The starting design was an antibody Fv directed at a DUF4283 domain-containing protein from Fagaceae.

Target: MEKNSLVNTGLVGKLLSDRVINKNVIKAIILKAWRTSKSVQIVDLKENIFFFKFACEGDKKRILELGPWNIEGFPLILKRWHQNLSIEDMDFSSIPIWI

Starting design: VH: QVQLQESGPGLVAPSQSLSITCTVSGFSLTDYFVNWVRQPPGKGLEWLGMILPNDYKYYNSALKSRLSISKDNSKSQVFLKMNSLHTDDTARYYCAREGASGMDYWGQGTTVTVSS VL: DIVLTQSPASLSASVGETVTITCRASGNIYNNLAWYQQKQGKSPQLLVYYANNLEDGVPSRFSGSGSGTQYSLKINSLQPDDFGSYYCQHEDDIYTFGGGTKLEIK

Co-folded model of the target and the binder:
Amino acid sequence: MEKNSLVNTGLVGKLLSDRVINKNVIKAIILKAWRTSKSVQIVDLKENIFFFKFACEGDKKRILELGPWNIEGFPLILKRWHQNLSIEDMDFSSIPIWI
Amino acid sequence: QVQLQESGPGLVAPSQSLSITCTVSGFSLTDYFVNWVRQPPGKGLEWLGMILPNDYKYYNSALKSRLSISKDNSKSQVFLKMNSLHTDDTARYYCAREGASGMDYWGQGTTVTVSS
Amino acid sequence: DIVLTQSPASLSASVGETVTITCRASGNIYNNLAWYQQKQGKSPQLLVYYANNLEDGVPSRFSGSGSGTQYSLKINSLQPDDFGSYYCQHEDDIYTFGGGTKLEIK
């Protein structure tokens, strides 16, 4: 697996919120709370579902392992990228705690 | 070794559609974003859109109504389609792989000329 | 959409000089900014990602800096191989390139 592969450096997250939260608020809170050594890109996939692109695997592993995380008091549930990779899996049918 | 190669029609008439294929090797389309970028002669780079490993797509806002990106993971190919061509769409069209560090590998590009 | 304004549009400099190219974003882009170099007739090449990280194989005389809406690319001790065009690019849902800076030998 190449070091720049998004399997190594990406996470999918779902914010368990009954409302949509502004992406800039999410980014500000994440940059403050995660304190990654490098920046993180946030890509919207669905309502309250995001892809987090980390600059390095070390930052991703730390964030995944240090959970749980919260945004505006709502839980943020993180999954490894490849565990959710399919046309259908991005609706988080395999994440029972949010169903 | 990572490679991307664009293949397009060369010359296309106005109002017709453009189809370009990006054939990749040395990496899997399930593991990287692929971006499309164009450059009109003598001008700067313009981002057209991207496709994610899970088939999510993003497009340049000004061009979204005319663009479609798709891929076939098993053939290692990414496809760009642009409808309703204008002469202003004359450009060199690139595909580029995007990983953790950004667009780290680019194809050589293919020139498309839109002319009667 | 975020608009990136690069300055200057063109720049003449001599080998050995230090130059700085700037990129201003129309809103906060949270260091999601990359720099690309394009030599005439060639494909773009990644230089810097996430504002200040140097891509592998890029000489250390290149450096990126900035935060919020203001970003810079600095090239120390210009070499003949450094002449060409430079583009900043932001990485959000919609990507945008700056207008470019052409760096020419004086």

All structures and binding outcomes here were computed, not measured. Numbering is sequential along each chain; binder residues carry VH or VL, and unprefixed residues are the target's.

The first and third VH binding loops held the target's N-terminal segment, while the second reached Trp81 and the strand around Asp44. VL lay against Lys38, Ser39 and Gln41, and near Lys23 and Lys27.

## Design 1: VL 92

Glycine went in place of VL Asp92, which had formed salt bridges with Lys23 and Lys27 and a backbone hydrogen bond to Gln41. With this substitution, the binder was predicted to bind far more tightly, and it became the current lead.

The backbone bond survived without the salt bridges. Glycine may have let the loop settle more comfortably, and it removed a charge beside VL Asp93.

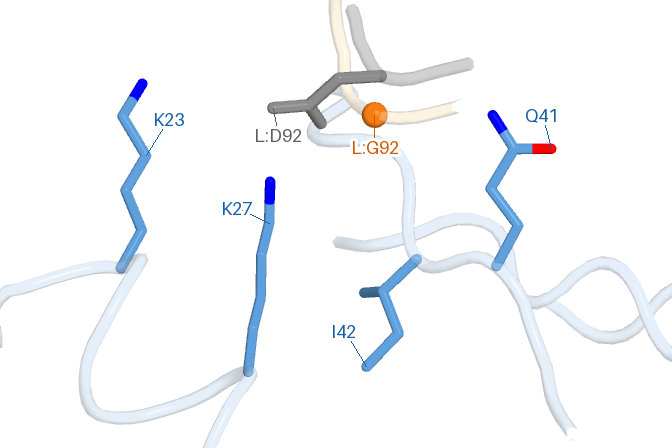
Glycine in place of VL Asp92 near Lys23, Lys27 and Gln41, with the old side chain gray, the new residue orange and the target blue. Only one of the repeated predictions is pictured each time, with dashes for its possible hydrogen bonds; the discussion ignores those that don't recur across predictions.

## Design 2: VH 52 and 100

Tryptophan went in place of VH Leu52, which had grazed Val43 and Leu45, and proline in place of VH Ala100, which had paired backbones with Asn4 and touched Thr9 and Ala55. Predicted binding was far lower.

No reliable pose emerged. Proline lacks an amide hydrogen and might have disrupted the pairing, or tryptophan might have been too bulky.

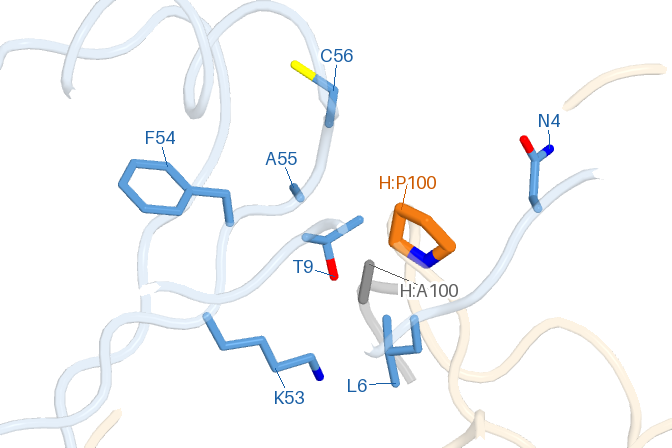
Proline in place of VH Ala100 near Asn4, Thr9 and Ala55.

## Design 3: VH 58 and VL 93

Histidine went in place of VH Tyr58, and serine in place of VL Asp93. Both old residues had hydrogen-bonded to the Asp44 backbone; the tyrosine also touched Val43, and the aspartate paired with Lys27. Together the substitutions improved predicted affinity, and both were carried forward.

Both backbone bonds persisted, and serine also hydrogen-bonded to the Lys27 and Asp44 side chains. Relieving repulsion between two aspartates plausibly helped, although neither substitution was tried alone.

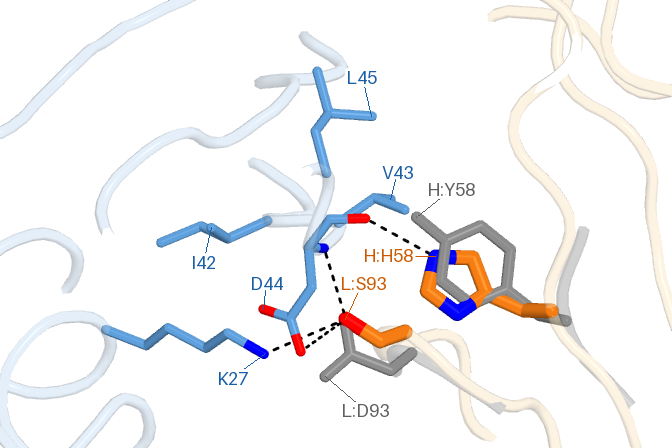
Serine in place of VL Asp93 and histidine in place of VH Tyr58, near Lys27 and Asp44.

## Design 4: VH 53 and 98

Aspartate went in place of VH Pro53, which had rested on Trp81, and lysine in place of VH Glu98, a salt-bridge partner of Lys53. In silico, this looked like a large downgrade.

The binder could not be placed with confidence. Lysine probably repelled Lys53, and aspartate may have suited the aromatic surface poorly.

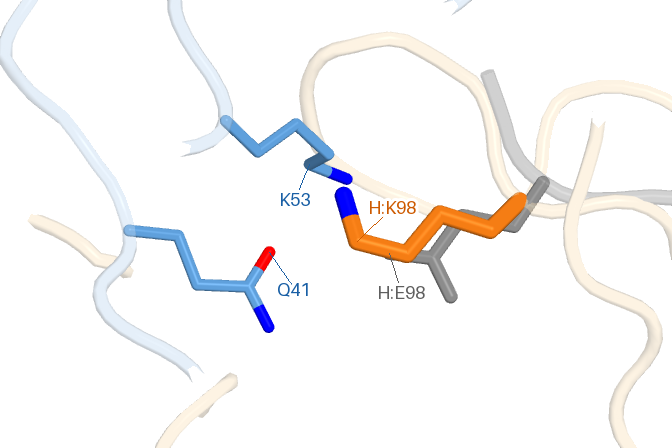
Lysine in place of VH Glu98 near Gln41 and Lys53, laid onto the earlier design's pose.

## Design 5: VH 101 and VL 56

Glutamate went in place of VH Ser101, which had hydrogen-bonded to Asn4, and glycine in place of VL Asp56, which had paired with Lys3. Introducing them decreased predicted affinity.

Glutamate merely leaned on Asn4, and glycine made no lasting contact. Either lost polar interaction could explain the decline.

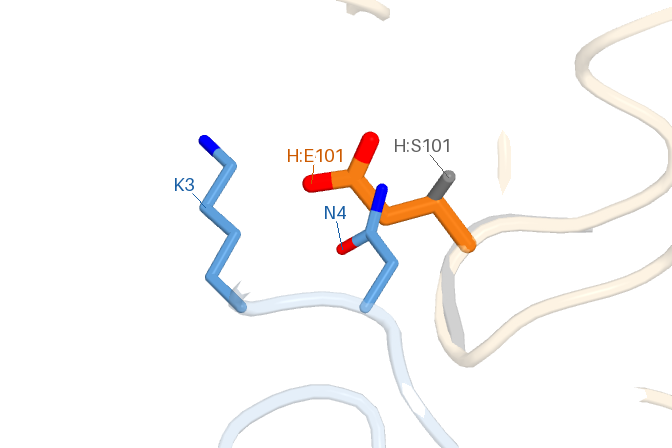
Glutamate in place of VH Ser101 near Lys3 and Asn4.

## Design 6: VH 33 and VL 92

Isoleucine went in place of VH Phe33, which had nestled among Leu6, Val43, Phe51 and Lys53, and leucine in place of VL Gly92, whose backbone had bonded to Gln41. Computed binding was much weaker.

Isoleucine reached only Leu6, while leucine touched Lys27 but lost the Gln41 bond. The hydrophobic patch probably preferred a broad ring, and the VL loop a minimal residue.

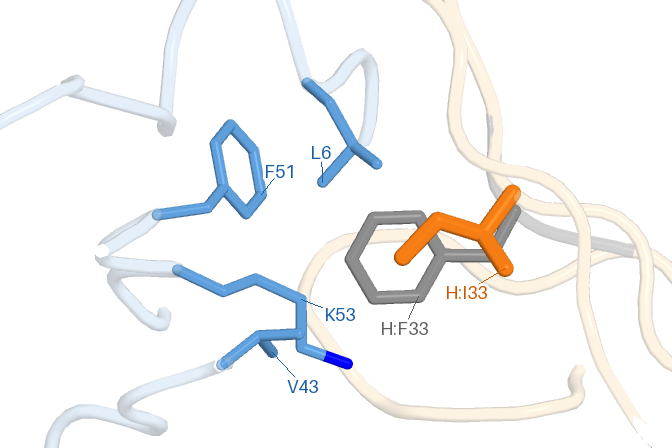
Isoleucine in place of VH Phe33 near Leu6, Val43 and Phe51.

## Design 7: VL 32 and 50

Leucine went in place of VL Asn32, which had bonded to the Val40 backbone and touched Gln41. Proline went in place of VL Tyr50, which had covered Lys38 through Gln41 and Ala55, bonding to the Gln41 and Lys53 backbones. So changed, the binder was predicted to bind more tightly and became the current lead.

Leucine lay along Ser39, Val40 and Gln41, proline touched Lys38 and Ala55, and VL Tyr49 reached Lys53. A better nonpolar fit apparently outweighed the lost hydrogen bonds.

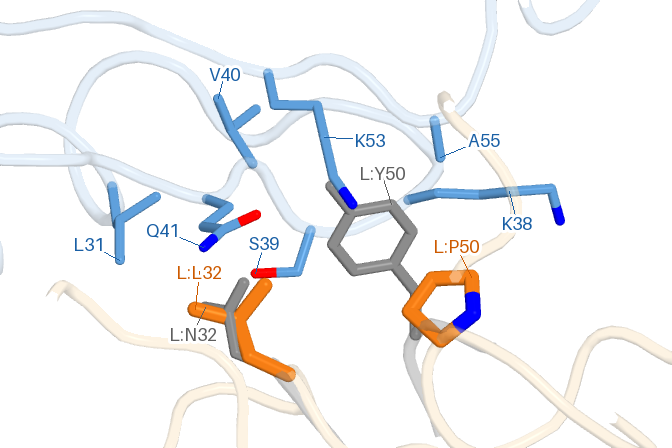
Proline in place of VL Tyr50 and leucine in place of VL Asn32, near Lys38 through Gln41.

## Design 8: VH 30 and 54

Serine went in place of VH Thr30, which had touched Gln83, and glutamine in place of VH Asn54, which had skimmed Leu45, Trp81 and Ile87. Predicted binding held about steady, and the current lead stayed.

Serine drew back while glutamine settled against Trp81, so small peripheral effects may have cancelled.

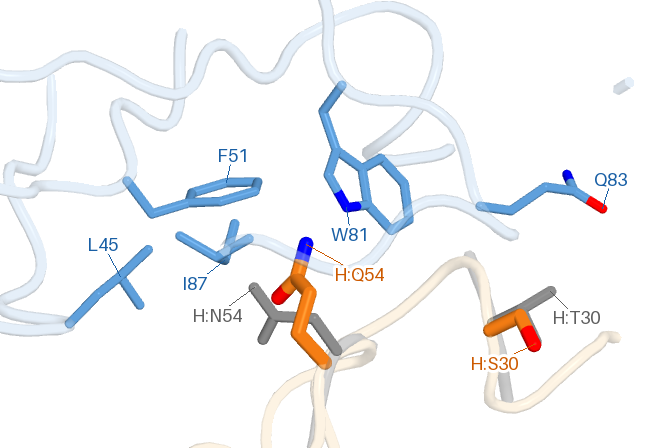
Glutamine in place of VH Asn54 and serine in place of VH Thr30, near Trp81 and Gln83.

## Design 9: VH 31 and VL 32

Phenylalanine went in place of VH Asp31, which had paired backbones with Leu6, touched Val7 and bonded to Gln83. Glycine went in place of VL Leu32, which had lined Ser39 through Gln41. Modelled affinity was severely compromised.

Phenylalanine kept the backbone pairing but lost the Gln83 hydrogen bond, and glycine scarcely reached Ser39. Losing leucine's packing likely contributed.

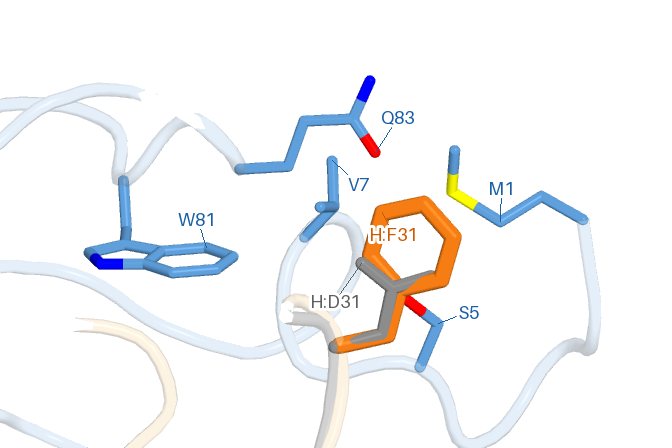
Phenylalanine in place of VH Asp31 near Val7 and Gln83.

## Design 10: VH 32 and VL 53

Glutamine went in place of VH Tyr32, which had bonded to Glu2 and covered Asn4 and Ser5, and histidine in place of VL Asn53, which had touched Lys38. Checked computationally, this looked like a major downgrade.

No dependable pose was found. Glutamine may have failed to supply the ring's support for the N-terminal segment, though histidine could share the blame.

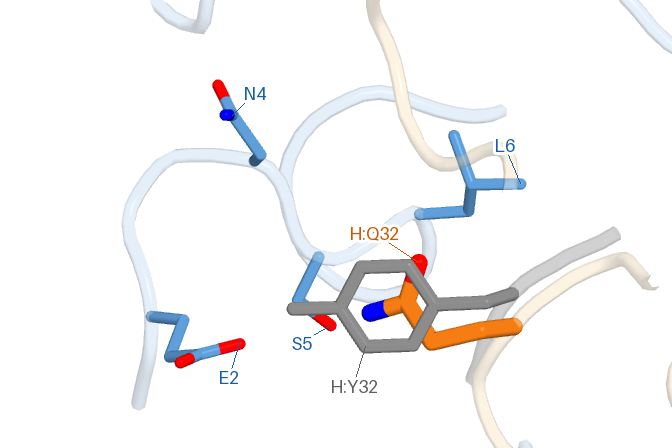
Glutamine in place of VH Tyr32 near Glu2, Asn4 and Ser5, laid onto the earlier design's pose.

## Design 11: VH 58 and VL 30

Leucine went in place of VH His58, which had bonded to the Asp44 backbone, and phenylalanine in place of VL Tyr30, which had touched Leu31 and bonded through its backbone to Ser39. The pair sharply decreased predicted affinity.

The pose shifted and both bonds disappeared, with phenylalanine lying against Asn24, Ala28 and Leu31. Leucine's side chain cannot hydrogen-bond, which may have loosened the hold on the strand.

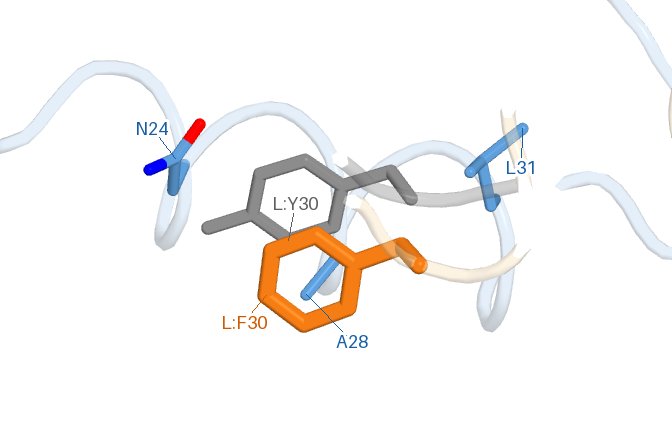
Phenylalanine in place of VL Tyr30 near Asn24, Ala28 and Leu31, with the old binder laid onto the new pose.

## Design 12: VH 58 and 98

Serine went in place of VH His58, the partner of Asp44, and threonine in place of VH Glu98, the partner of Lys53. The computed result was weaker binding.

Serine made no stable contact, and threonine touched Lys53 without a salt bridge. Reach probably mattered at the first site and negative charge at the second.

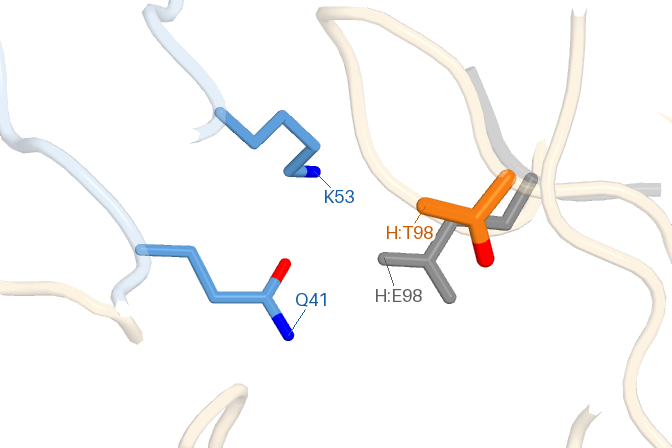
Threonine in place of VH Glu98 near Gln41 and Lys53.

## Design 13: VL 31 and 95

Valine went in place of VL Asn31, which had brushed Ser39, and methionine in place of VL Tyr95, which had packed against and hydrogen-bonded to Gln41. This binder was expected to bind more loosely.

Valine remained marginal, and methionine hardly met Gln41, suggesting that tyrosine's ring and hydroxyl were missed.

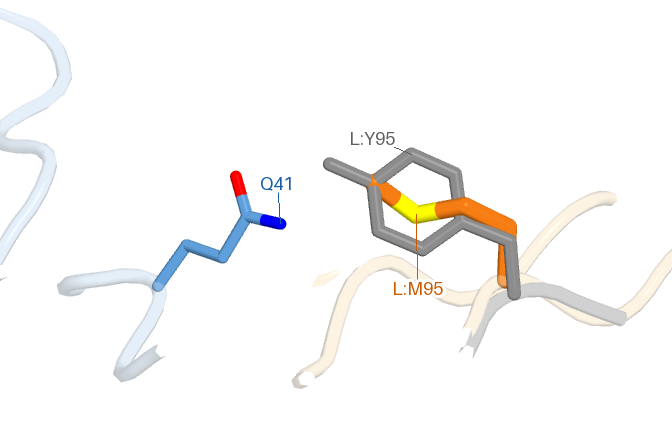
Methionine in place of VL Tyr95 near Gln41.

## Design 14: VH 100 and VL 53

Valine went in place of VH Ala100, which had sat against Asn4, Thr9 and Ala55, and arginine in place of VL Asn53, which had met Lys38. Modelled binding was much lower.

Valine kept alanine's contacts, arginine found no steady partner, and VL Pro50 lost Lys38 and Ala55. Crowding by valine or repulsion between arginine and Lys38 might have been responsible.

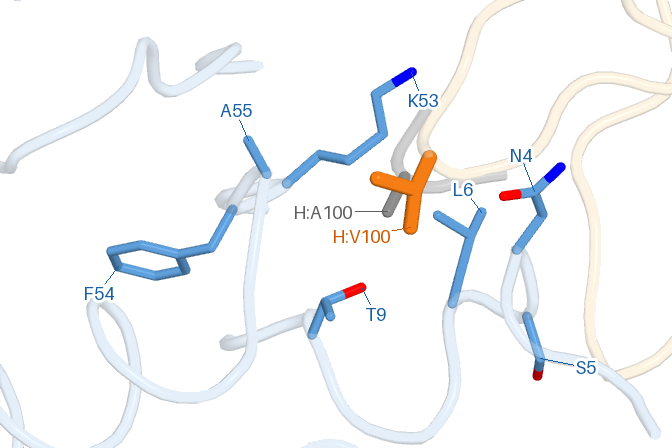
Valine in place of VH Ala100 near Asn4, Thr9 and Ala55.

## Design 15: VL 53

Serine alone went in place of VL Asn53, the neighbor of Lys38. Predicted affinity was roughly conserved, and the substitution was not kept.

Serine only grazed Lys38, so that contact seemed dispensable. This did not establish that the larger histidine or arginine had been harmless.

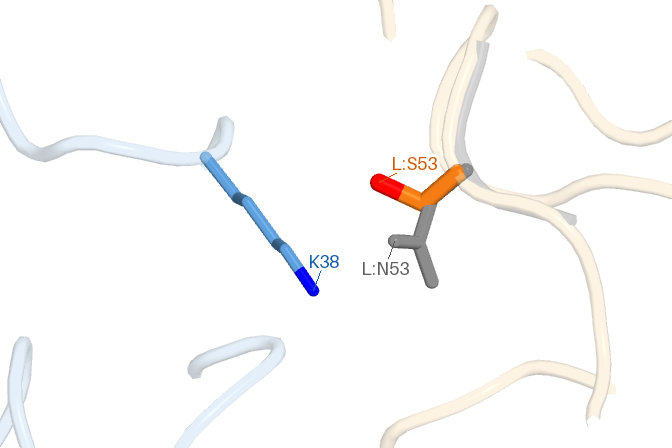
Serine in place of VL Asn53 near Lys38.

## Design 16: VH 99 and VL 95

Glutamate went in place of VH Gly99, whose backbone had bonded to Lys53, and leucine in place of VL Tyr95, the partner of Gln41. In silico, this looked like a steep downgrade.

The pose was too uncertain to interpret. Glutamate may have lacked room, and leucine offered no hydroxyl for Gln41.

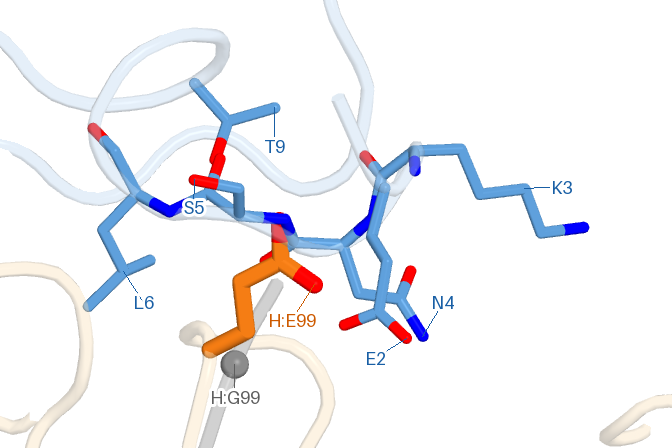
Glutamate in place of VH Gly99 near Glu2, Asn4 and Leu6, laid onto the earlier design's pose.

## What the predictions favored

Design 7 was the best overall, with a confidently modelled interface and far better predicted binding than the start. It carried VH His58 with VL Leu32, VL Pro50, VL Gly92 and VL Ser93.

Final design: VH: QVQLQESGPGLVAPSQSLSITCTVSGFSLTDYFVNWVRQPPGKGLEWLGMILPNDYKHYNSALKSRLSISKDNSKSQVFLKMNSLHTDDTARYYCAREGASGMDYWGQGTTVTVSS VL: DIVLTQSPASLSASVGETVTITCRASGNIYNLLAWYQQKQGKSPQLLVYPANNLEDGVPSRFSGSGSGTQYSLKINSLQPDDFGSYYCQHEGSIYTFGGGTKLEIK

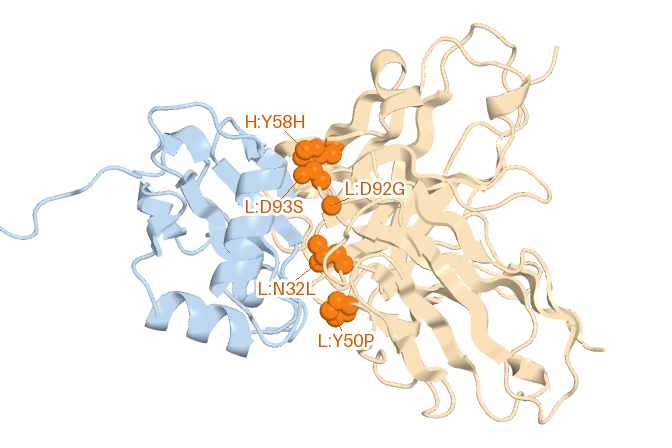
The final complex, with the target pale blue, the binder pale orange and side chains that differ from the start as orange spheres.

Since most substitutions came in pairs, individual preferences remained inferences. In VH, the predictions favored aromatic rings at 32 and 33 against the N-terminal segment and hydrophobic patch, histidine at 58 reaching the Asp44 backbone, an acid at 98 facing Lys53, and small residues at 99 through 101.

In VL, they favored glycine at 92 most clearly, with a small neutral hydrogen-bonding residue at 93, leucine at 32 and proline at 50 along Lys38 through Gln41, and tyrosine at 95 for Gln41. VH 30, VH 54 and VL 53 tolerated modest polar substitutions.

The predictions argued against like charges beside Asp44 or Lys53, added bulk at VH 99, VH 100 or VL 92, and removal of the side chains that hydrogen-bonded to Gln41 and Asp44.